# Designing a minibinder against a barstar family protein

The target is a barstar family protein from an Alphaproteobacteria bacterium.

Target sequence: MAWDVVQINCDAIVDERSFHEEFAQAFGFPDQYDYTTVSWLKLLSQLDNAEKRLTAVYCEPNEVITIELLNVAAFAARCPEQMTLCIEGVAYINWARIEQDLKPVLALAFYGQQYYDLSDF

Starting binder sequence: SLEEAIEQLKELIEYLKEQLNNDDIDVEELRRVIVQAHKFIAHFDEILQENKDDGDNAELVEELKRLIKEAQRLNFQLFLKFDQRRRRERQ

Every structure and binding effect described here is computed, and none is measured.

## Along helices 2 and 3

Q: What do p.Leu80Phe and p.Arg87Tyr, in the binder's helix 3, do in the first trial?

A: Predicted affinity hardly moves, so the starting design remains the current lead. Phe80 keeps leucine's contact with target Glu88 and also reaches target Phe121, while Tyr87 gives up arginine's faint touch on Phe121.

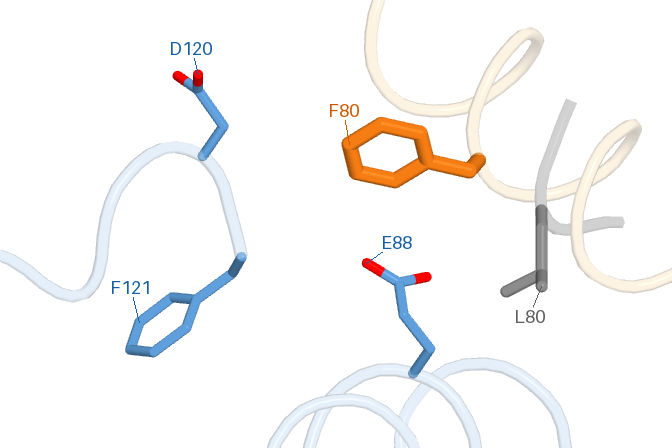
The p.Leu80Phe site with target Glu88, Asp120 and Phe121, showing the old side chain in gray, the new in orange and target residues in blue. The close-ups each come from a single predicted structure, whose polar contacts are dashed; some don't hold up in repeat predictions, and the text doesn't count them.

Q: How does helix 3 respond to p.Lys69Arg, p.Phe79Arg and p.Phe82Trp?

A: Computed binding goes down, and the mutations are dropped. In the current lead, Lys69 forms a salt bridge with target Asp34, Phe79 lies against target Ala91, Tyr92 and Trp95, and Phe82 also meets Trp95. The variant cannot be placed reliably. Charge on that largely nonpolar patch is a plausible cause, though untested alone.

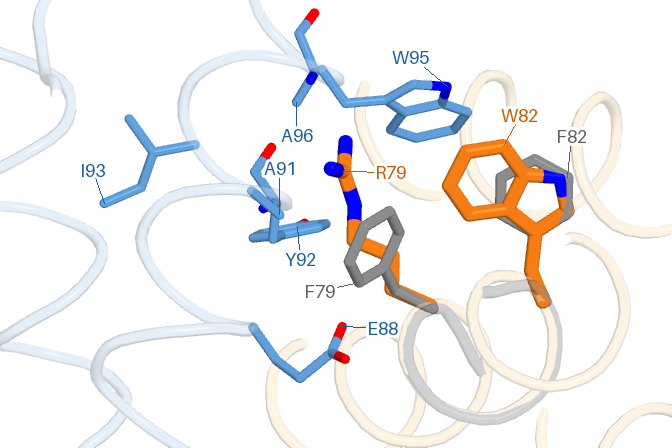
Mutations p.Phe79Arg and p.Phe82Trp, laid onto the earlier pose near target Ala91, Tyr92 and Trp95.

Q: What about p.Arg31Gln and p.Val35Ser in helix 2, with p.Gln72Phe in helix 3?

A: The predicted effect is neutral, and the current lead stays. Gln31 loses arginine's salt bridge to target Glu99 and most of its contact with target Trp95, which binder Phe82 also leaves. Ser35 adds a hydrogen bond to Glu99, and Phe72 extends from target Val38 to Leu41 and Tyr92. Gains and losses may cancel.

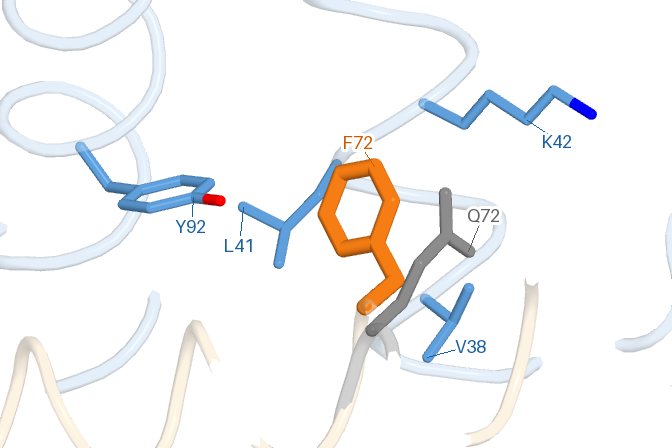
Mutation p.Gln72Phe beside target Val38, Leu41, Lys42 and Tyr92.

Q: What happens with p.Asp45Glu alone, in helix 2?

A: Predicted affinity increases greatly, and this becomes the current lead. Both acids form a salt bridge with target Lys42, so the contacts alone do not explain the gain. Glutamate's extra methylene may let it reach the lysine with less strain, and it generally suits a helix better than aspartate.

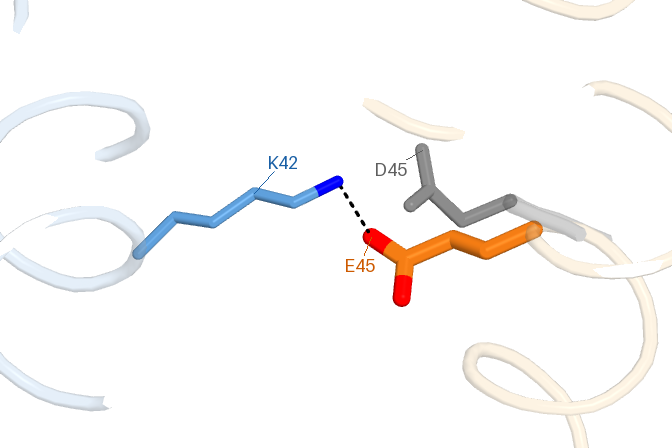
Mutation p.Asp45Glu opposite target Lys42.

Q: How do p.Ile34Phe in helix 2 and p.Phe76Leu in helix 3 fare?

A: The calculation strongly disfavors the pair, which is set aside. Binder Ile34 rests against target Trp95, while Phe76 nestles among target Thr37, Leu41, Leu85, Glu88, Gly89 and Tyr92. No dependable complex emerges for the variant. Leucine may underfill that pocket, or a ring at 34 may crowd the tryptophan.

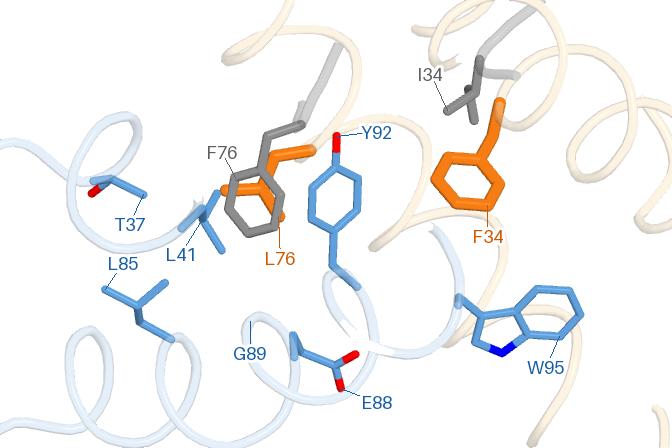
Mutations p.Phe76Leu and p.Ile34Phe with target residues including Leu41, Leu85, Tyr92 and Trp95.

## Helix 2 and its neighbors

Q: What follows from p.Val35Ala with p.His38Tyr?

A: This design is predicted to bind better and takes over as the current lead. Ala35 keeps valine's contact with target Glu99 but leaves Trp95. Binder His38 touched target Ala96 and hydrogen-bonded to Gln100; Tyr38 gives up that bond but lies against both residues and Tyr92. Binder Lys39 now meets Gln100, and binder Asn75 hydrogen-bonds to Tyr92. A larger ring beside a smaller neighbor may seat the helix better, but their contributions cannot be separated.

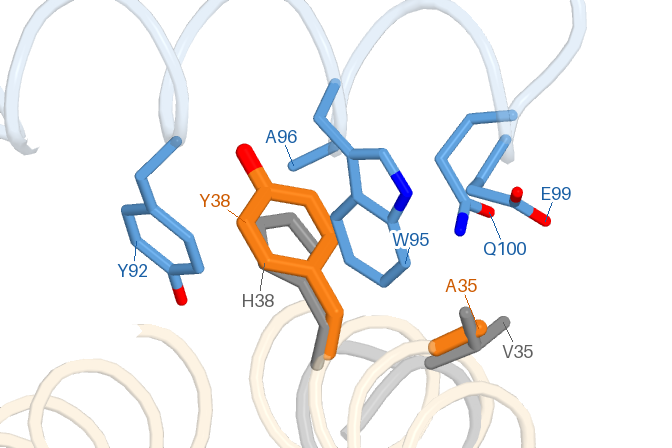
Mutations p.His38Tyr and p.Val35Ala facing target Tyr92, Trp95, Ala96, Glu99 and Gln100.

Q: Where do p.Ala42Gln, p.Glu45Asp and p.Asp83Lys take the design?

A: Predicted affinity decreases, and none is kept. Gln42 hydrogen-bonds to target Gln100, where alanine had no lasting contact. In helix 3, Lys83 replaces a like-charge encounter with target Glu88 by a salt bridge, but binder Arg87 loses its own bridge to Glu88, and Phe76 leaves target Thr37. Asp45 still pairs with target Lys42, yet it reverses the earlier gain, making it the likeliest cause.

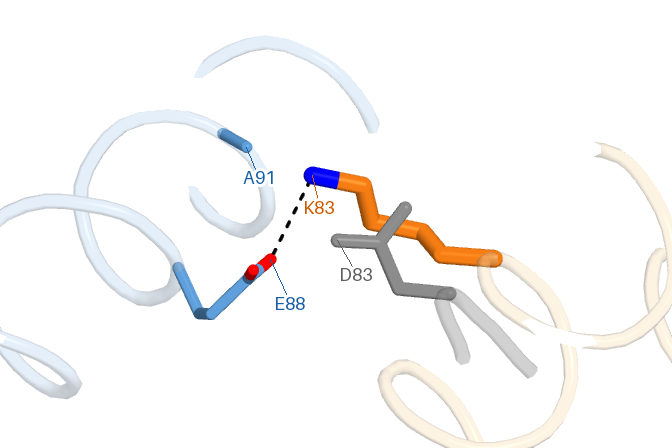
Mutation p.Asp83Lys near target Glu88 and Ala91.

Q: What is the effect of p.Tyr38Phe with p.Glu45Leu?

A: Computed binding goes down sharply, and the current lead is unchanged. The binding mode becomes uncertain. Phe38 lacks the hydroxyl of the tyrosine that lay against target Tyr92, Ala96 and Gln100, and Leu45 cannot form a salt bridge with target Lys42. Either loss could matter.

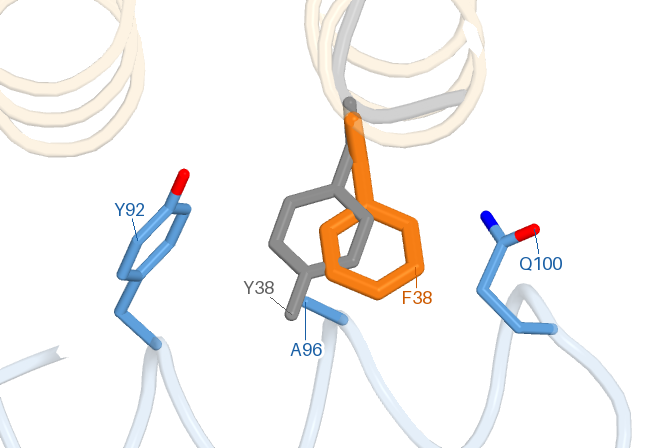
Mutation p.Tyr38Phe, laid onto the earlier pose by target Tyr92, Ala96 and Gln100.

Q: And p.Glu45His by itself?

A: The predicted effect is strongly negative, so Glu45 stays. The variant finds no convincing placement on the target. Histidine is mostly uncharged at neutral pH and cannot stand in for a carboxylate opposite target Lys42. Together with the aspartate and leucine variants, this suggests that both charge and reach matter here.

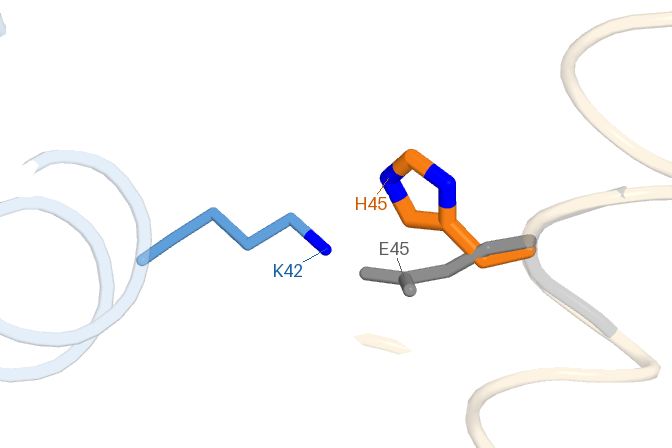
Mutation p.Glu45His, laid onto the earlier pose opposite target Lys42.

## Helix 1

Q: What does p.Gln19Val do?

A: Predicted affinity is essentially unchanged, and the mutation is left behind. Neither side chain makes lasting contact with the target, which probably explains the indifference.

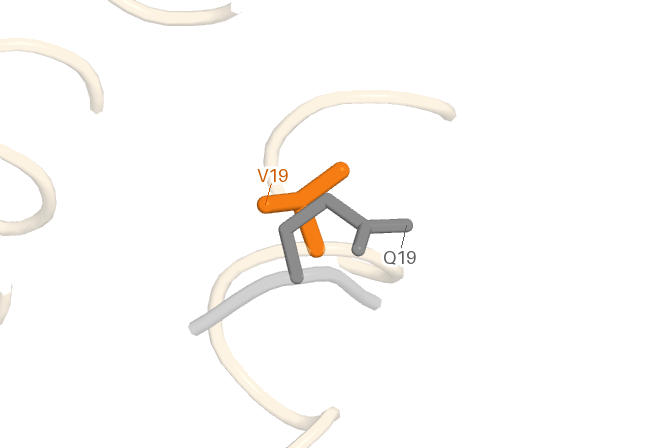
The p.Gln19Val site, with no target residue close enough to be drawn.

## The surface around target Tyr92 and Trp95

Q: How does the calculation treat p.Ala35Leu in helix 2 with p.Asn75Ile in helix 3?

A: It disfavors them heavily, and neither is retained. Binder Ala35 sits against target Glu99, and Asn75 hydrogen-bonds to target Tyr92; the variant has no trustworthy bound structure. Leucine may be too bulky where alanine, valine and serine have fitted, and isoleucine cannot supply the hydrogen bond.

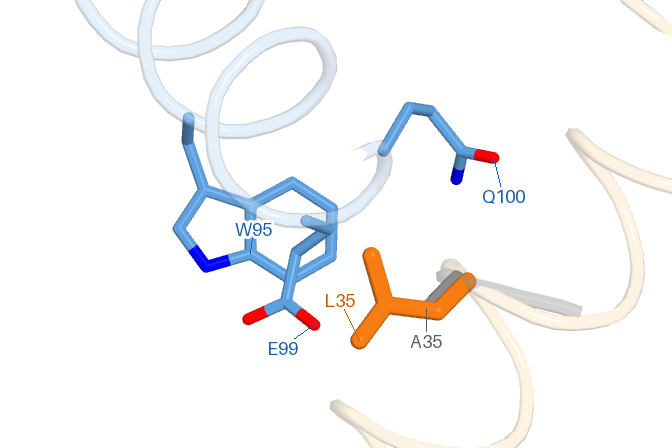
Mutation p.Ala35Leu, laid onto the earlier pose near target Trp95, Glu99 and Gln100.

Q: What comes of p.Arg31Asn with p.Gln72Glu?

A: The variant is predicted to bind far worse and is discarded. Glu72 keeps glutamine's contact with target Val38 and gains a salt bridge to target Lys42. Asn31, however, loses the bridge to target Glu99 and only grazes Trp95. Binder Ala35 gains contact with Trp95 as Phe82 loses it, and Asn75's bond to target Tyr92 disappears. Since Gln31 suffered similar losses in a neutral trial, losing arginine may not be the whole explanation.

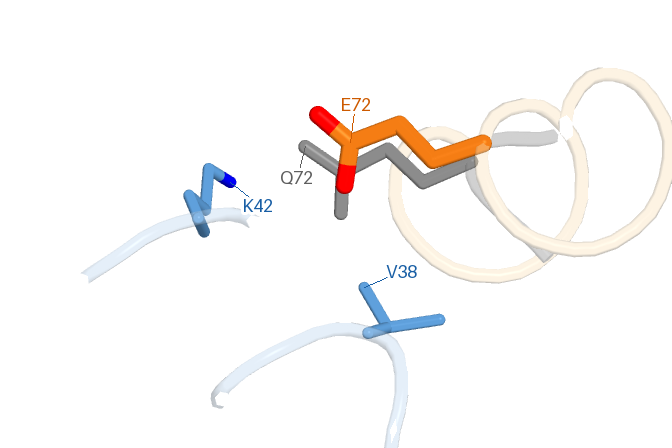
Mutation p.Gln72Glu beside target Val38 and Lys42.

Q: How does p.Phe79Asp fare alone?

A: Predicted affinity decreases steeply, so it is not adopted. Phenylalanine covered target Ala91, Tyr92 and Trp95, whereas the aspartate variant cannot be positioned with confidence. A short, charged group probably leaves that surface uncovered and is costly to bury, which also fits the earlier trial containing Arg79.

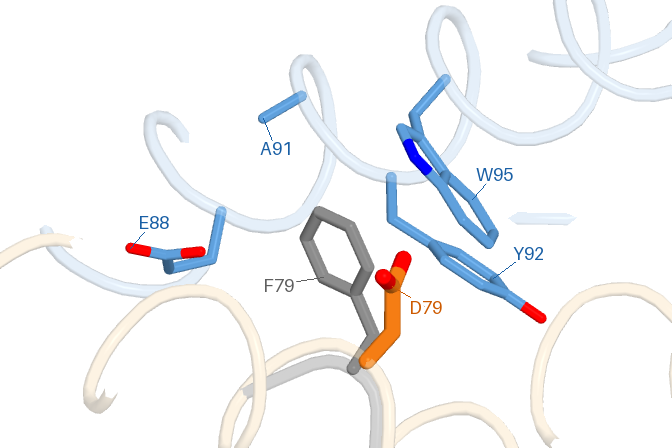
Mutation p.Phe79Asp, laid onto the earlier pose by target Glu88, Ala91, Tyr92 and Trp95.

Q: What about p.Ile34Tyr with p.Phe76Ile?

A: Computed binding goes down a long way, and the current lead holds. No reliable complex preserves binder Ile34's contact with target Trp95 or Phe76's fit between target Leu41, Leu85 and Tyr92. As before, a ring arrives at 34 while one leaves 76, so crowding and an underfilled pocket remain equally possible.

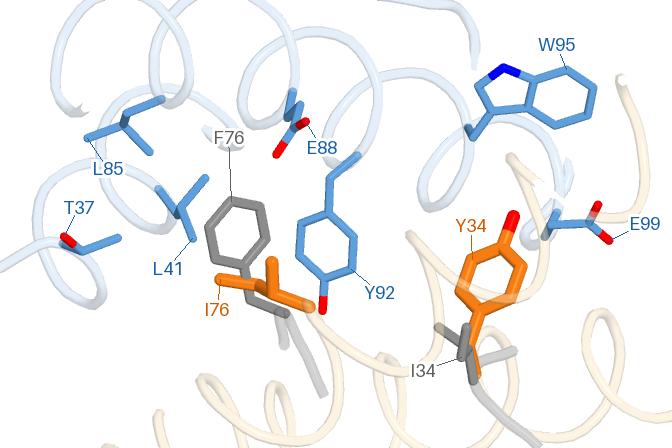
Mutations p.Phe76Ile and p.Ile34Tyr with target residues including Leu41, Leu85, Tyr92 and Trp95.

Q: What results from p.Gln49Glu in helix 2, with p.Arg73Trp and p.Phe79Tyr in helix 3?

A: The predicted effect is positive, and all three enter the current lead. Glu49, like glutamine, only brushes target Lys52. Trp73 keeps arginine's contact with target Val38 and adds Thr37. Tyr79 leaves target Ala91 but stays against Tyr92 and Trp95. Binder Ala35 gains a backbone hydrogen bond with target Gln100, while Asn75 loses its bond to Tyr92 and Asp83 its packing against target Glu88. Tryptophan's broad face may help, although no mutation is isolated.

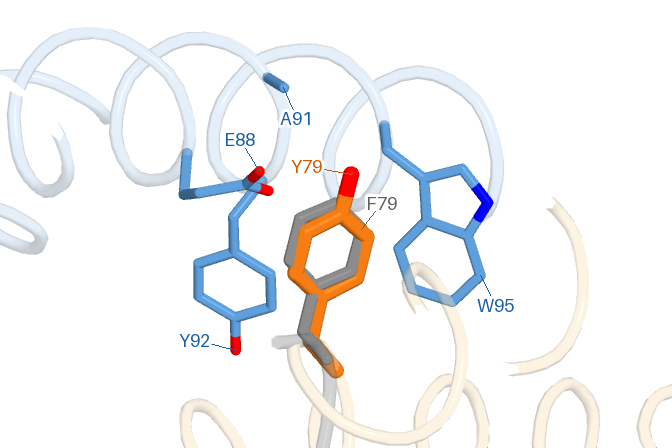
Mutation p.Phe79Tyr near target Glu88, Ala91, Tyr92 and Trp95.

Q: How do p.Tyr38Phe, p.Gln72Trp and p.Arg86Gln compare with that design?

A: Predicted affinity is much lower, and they are dropped. Phe38 retains target Ala96 and Gln100 but loses Tyr92, and Gln86 gives up arginine's light touch on target Trp95. Trp72 spreads from target Val38 to Leu41, Lys42 and Tyr92, and binder Asn75 regains its hydrogen bond, so added contact does not guarantee improvement. Both trials containing Phe38 fare badly, suggesting, without proving, a role for the hydroxyl.

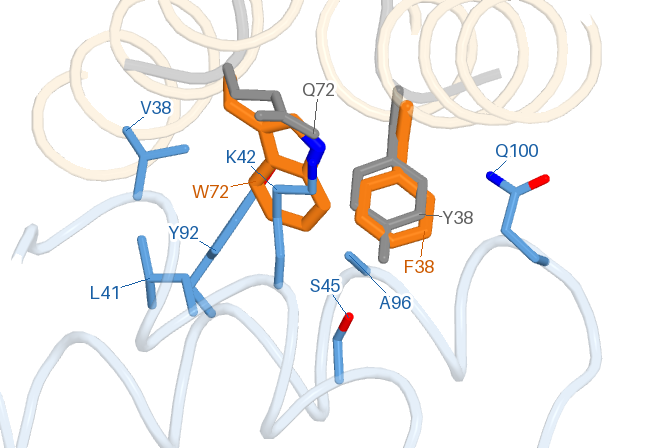
Mutations p.Gln72Trp and p.Tyr38Phe with target residues including Val38, Leu41, Tyr92 and Gln100.

## Polar positions

Q: What do p.Asn22Asp, in a loop, and p.Lys69Gln, in helix 3, change?

A: Computed binding stays about level, and the current lead stands. Position 22 makes no persistent target contact either way. Gln69 trades lysine's salt bridge with target Asp34 for a hydrogen bond, and binder Ala35 slips off target Glu99. A neutral polar partner appears sufficient for Asp34.

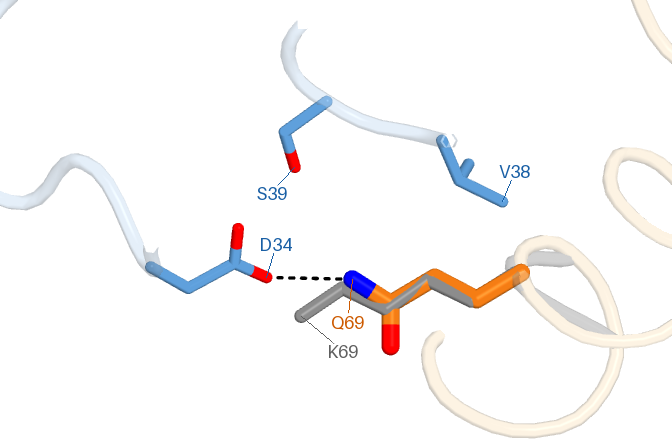
Mutation p.Lys69Gln near target Asp34, Val38 and Ser39.

Q: And p.Lys39Arg in helix 2?

A: The calculation shows no real preference, so lysine stays. Both long, positive side chains lie against target Gln100, and arginine adds no new interaction.

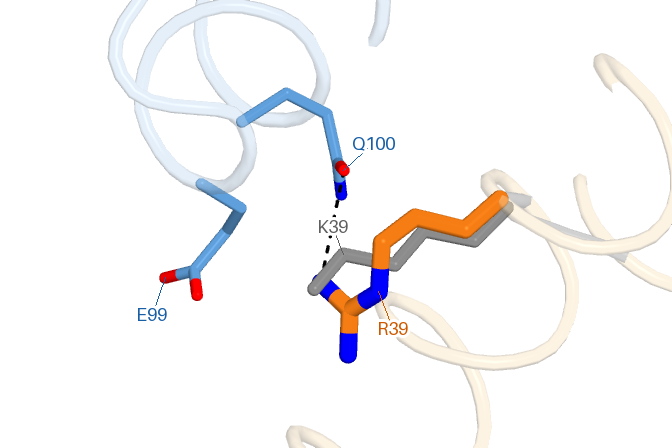
Mutation p.Lys39Arg beside target Glu99 and Gln100.

## The whole interface

The best design carries p.Val35Ala, p.His38Tyr, p.Asp45Glu, p.Gln49Glu, p.Arg73Trp and p.Phe79Tyr. It is predicted to bind far better than the starting design, with a confidently modelled interface.

Final sequence: SLEEAIEQLKELIEYLKEQLNNDDIDVEELRRVIAQAYKFIAHFEEILEENKDDGDNAELVEELKRLIKEAQWLNFQLYLKFDQRRRRERQ

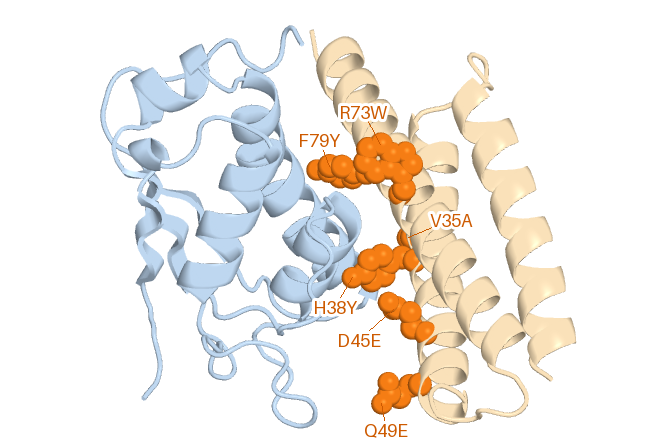
The final complex, with the target pale blue, the binder pale orange and side chains that differ from the start as orange spheres.

Q: What does this target want from a binder?

A: The predictions favor a hydrophobic, aromatic center with charged partners around it. The clearest requirements, each tested alone, are glutamate at binder position 45, opposite target Lys42, and an uncharged aromatic at 79, over target Tyr92 and Trp95.

Combined trials support keeping binder Phe76 in the pocket by target Leu41 and Leu85, and Ile34 against Trp95. They also favor tyrosine at 38, a small residue at 35 and tryptophan at 73, over target Thr37 and Val38. Binder Arg31 and Arg87 pair with target Glu99 and Glu88, while positions 39 and 69 tolerate the similar or polar replacements tried.

The predictions argue against shortening or neutralizing Glu45, putting charge at 79, or combining a ring at 34 with an aliphatic side chain at 76. Be wary, too, of Phe38 and Leu35. Extra salt bridges or wider contacts are not favored when they come at the expense of what already fits.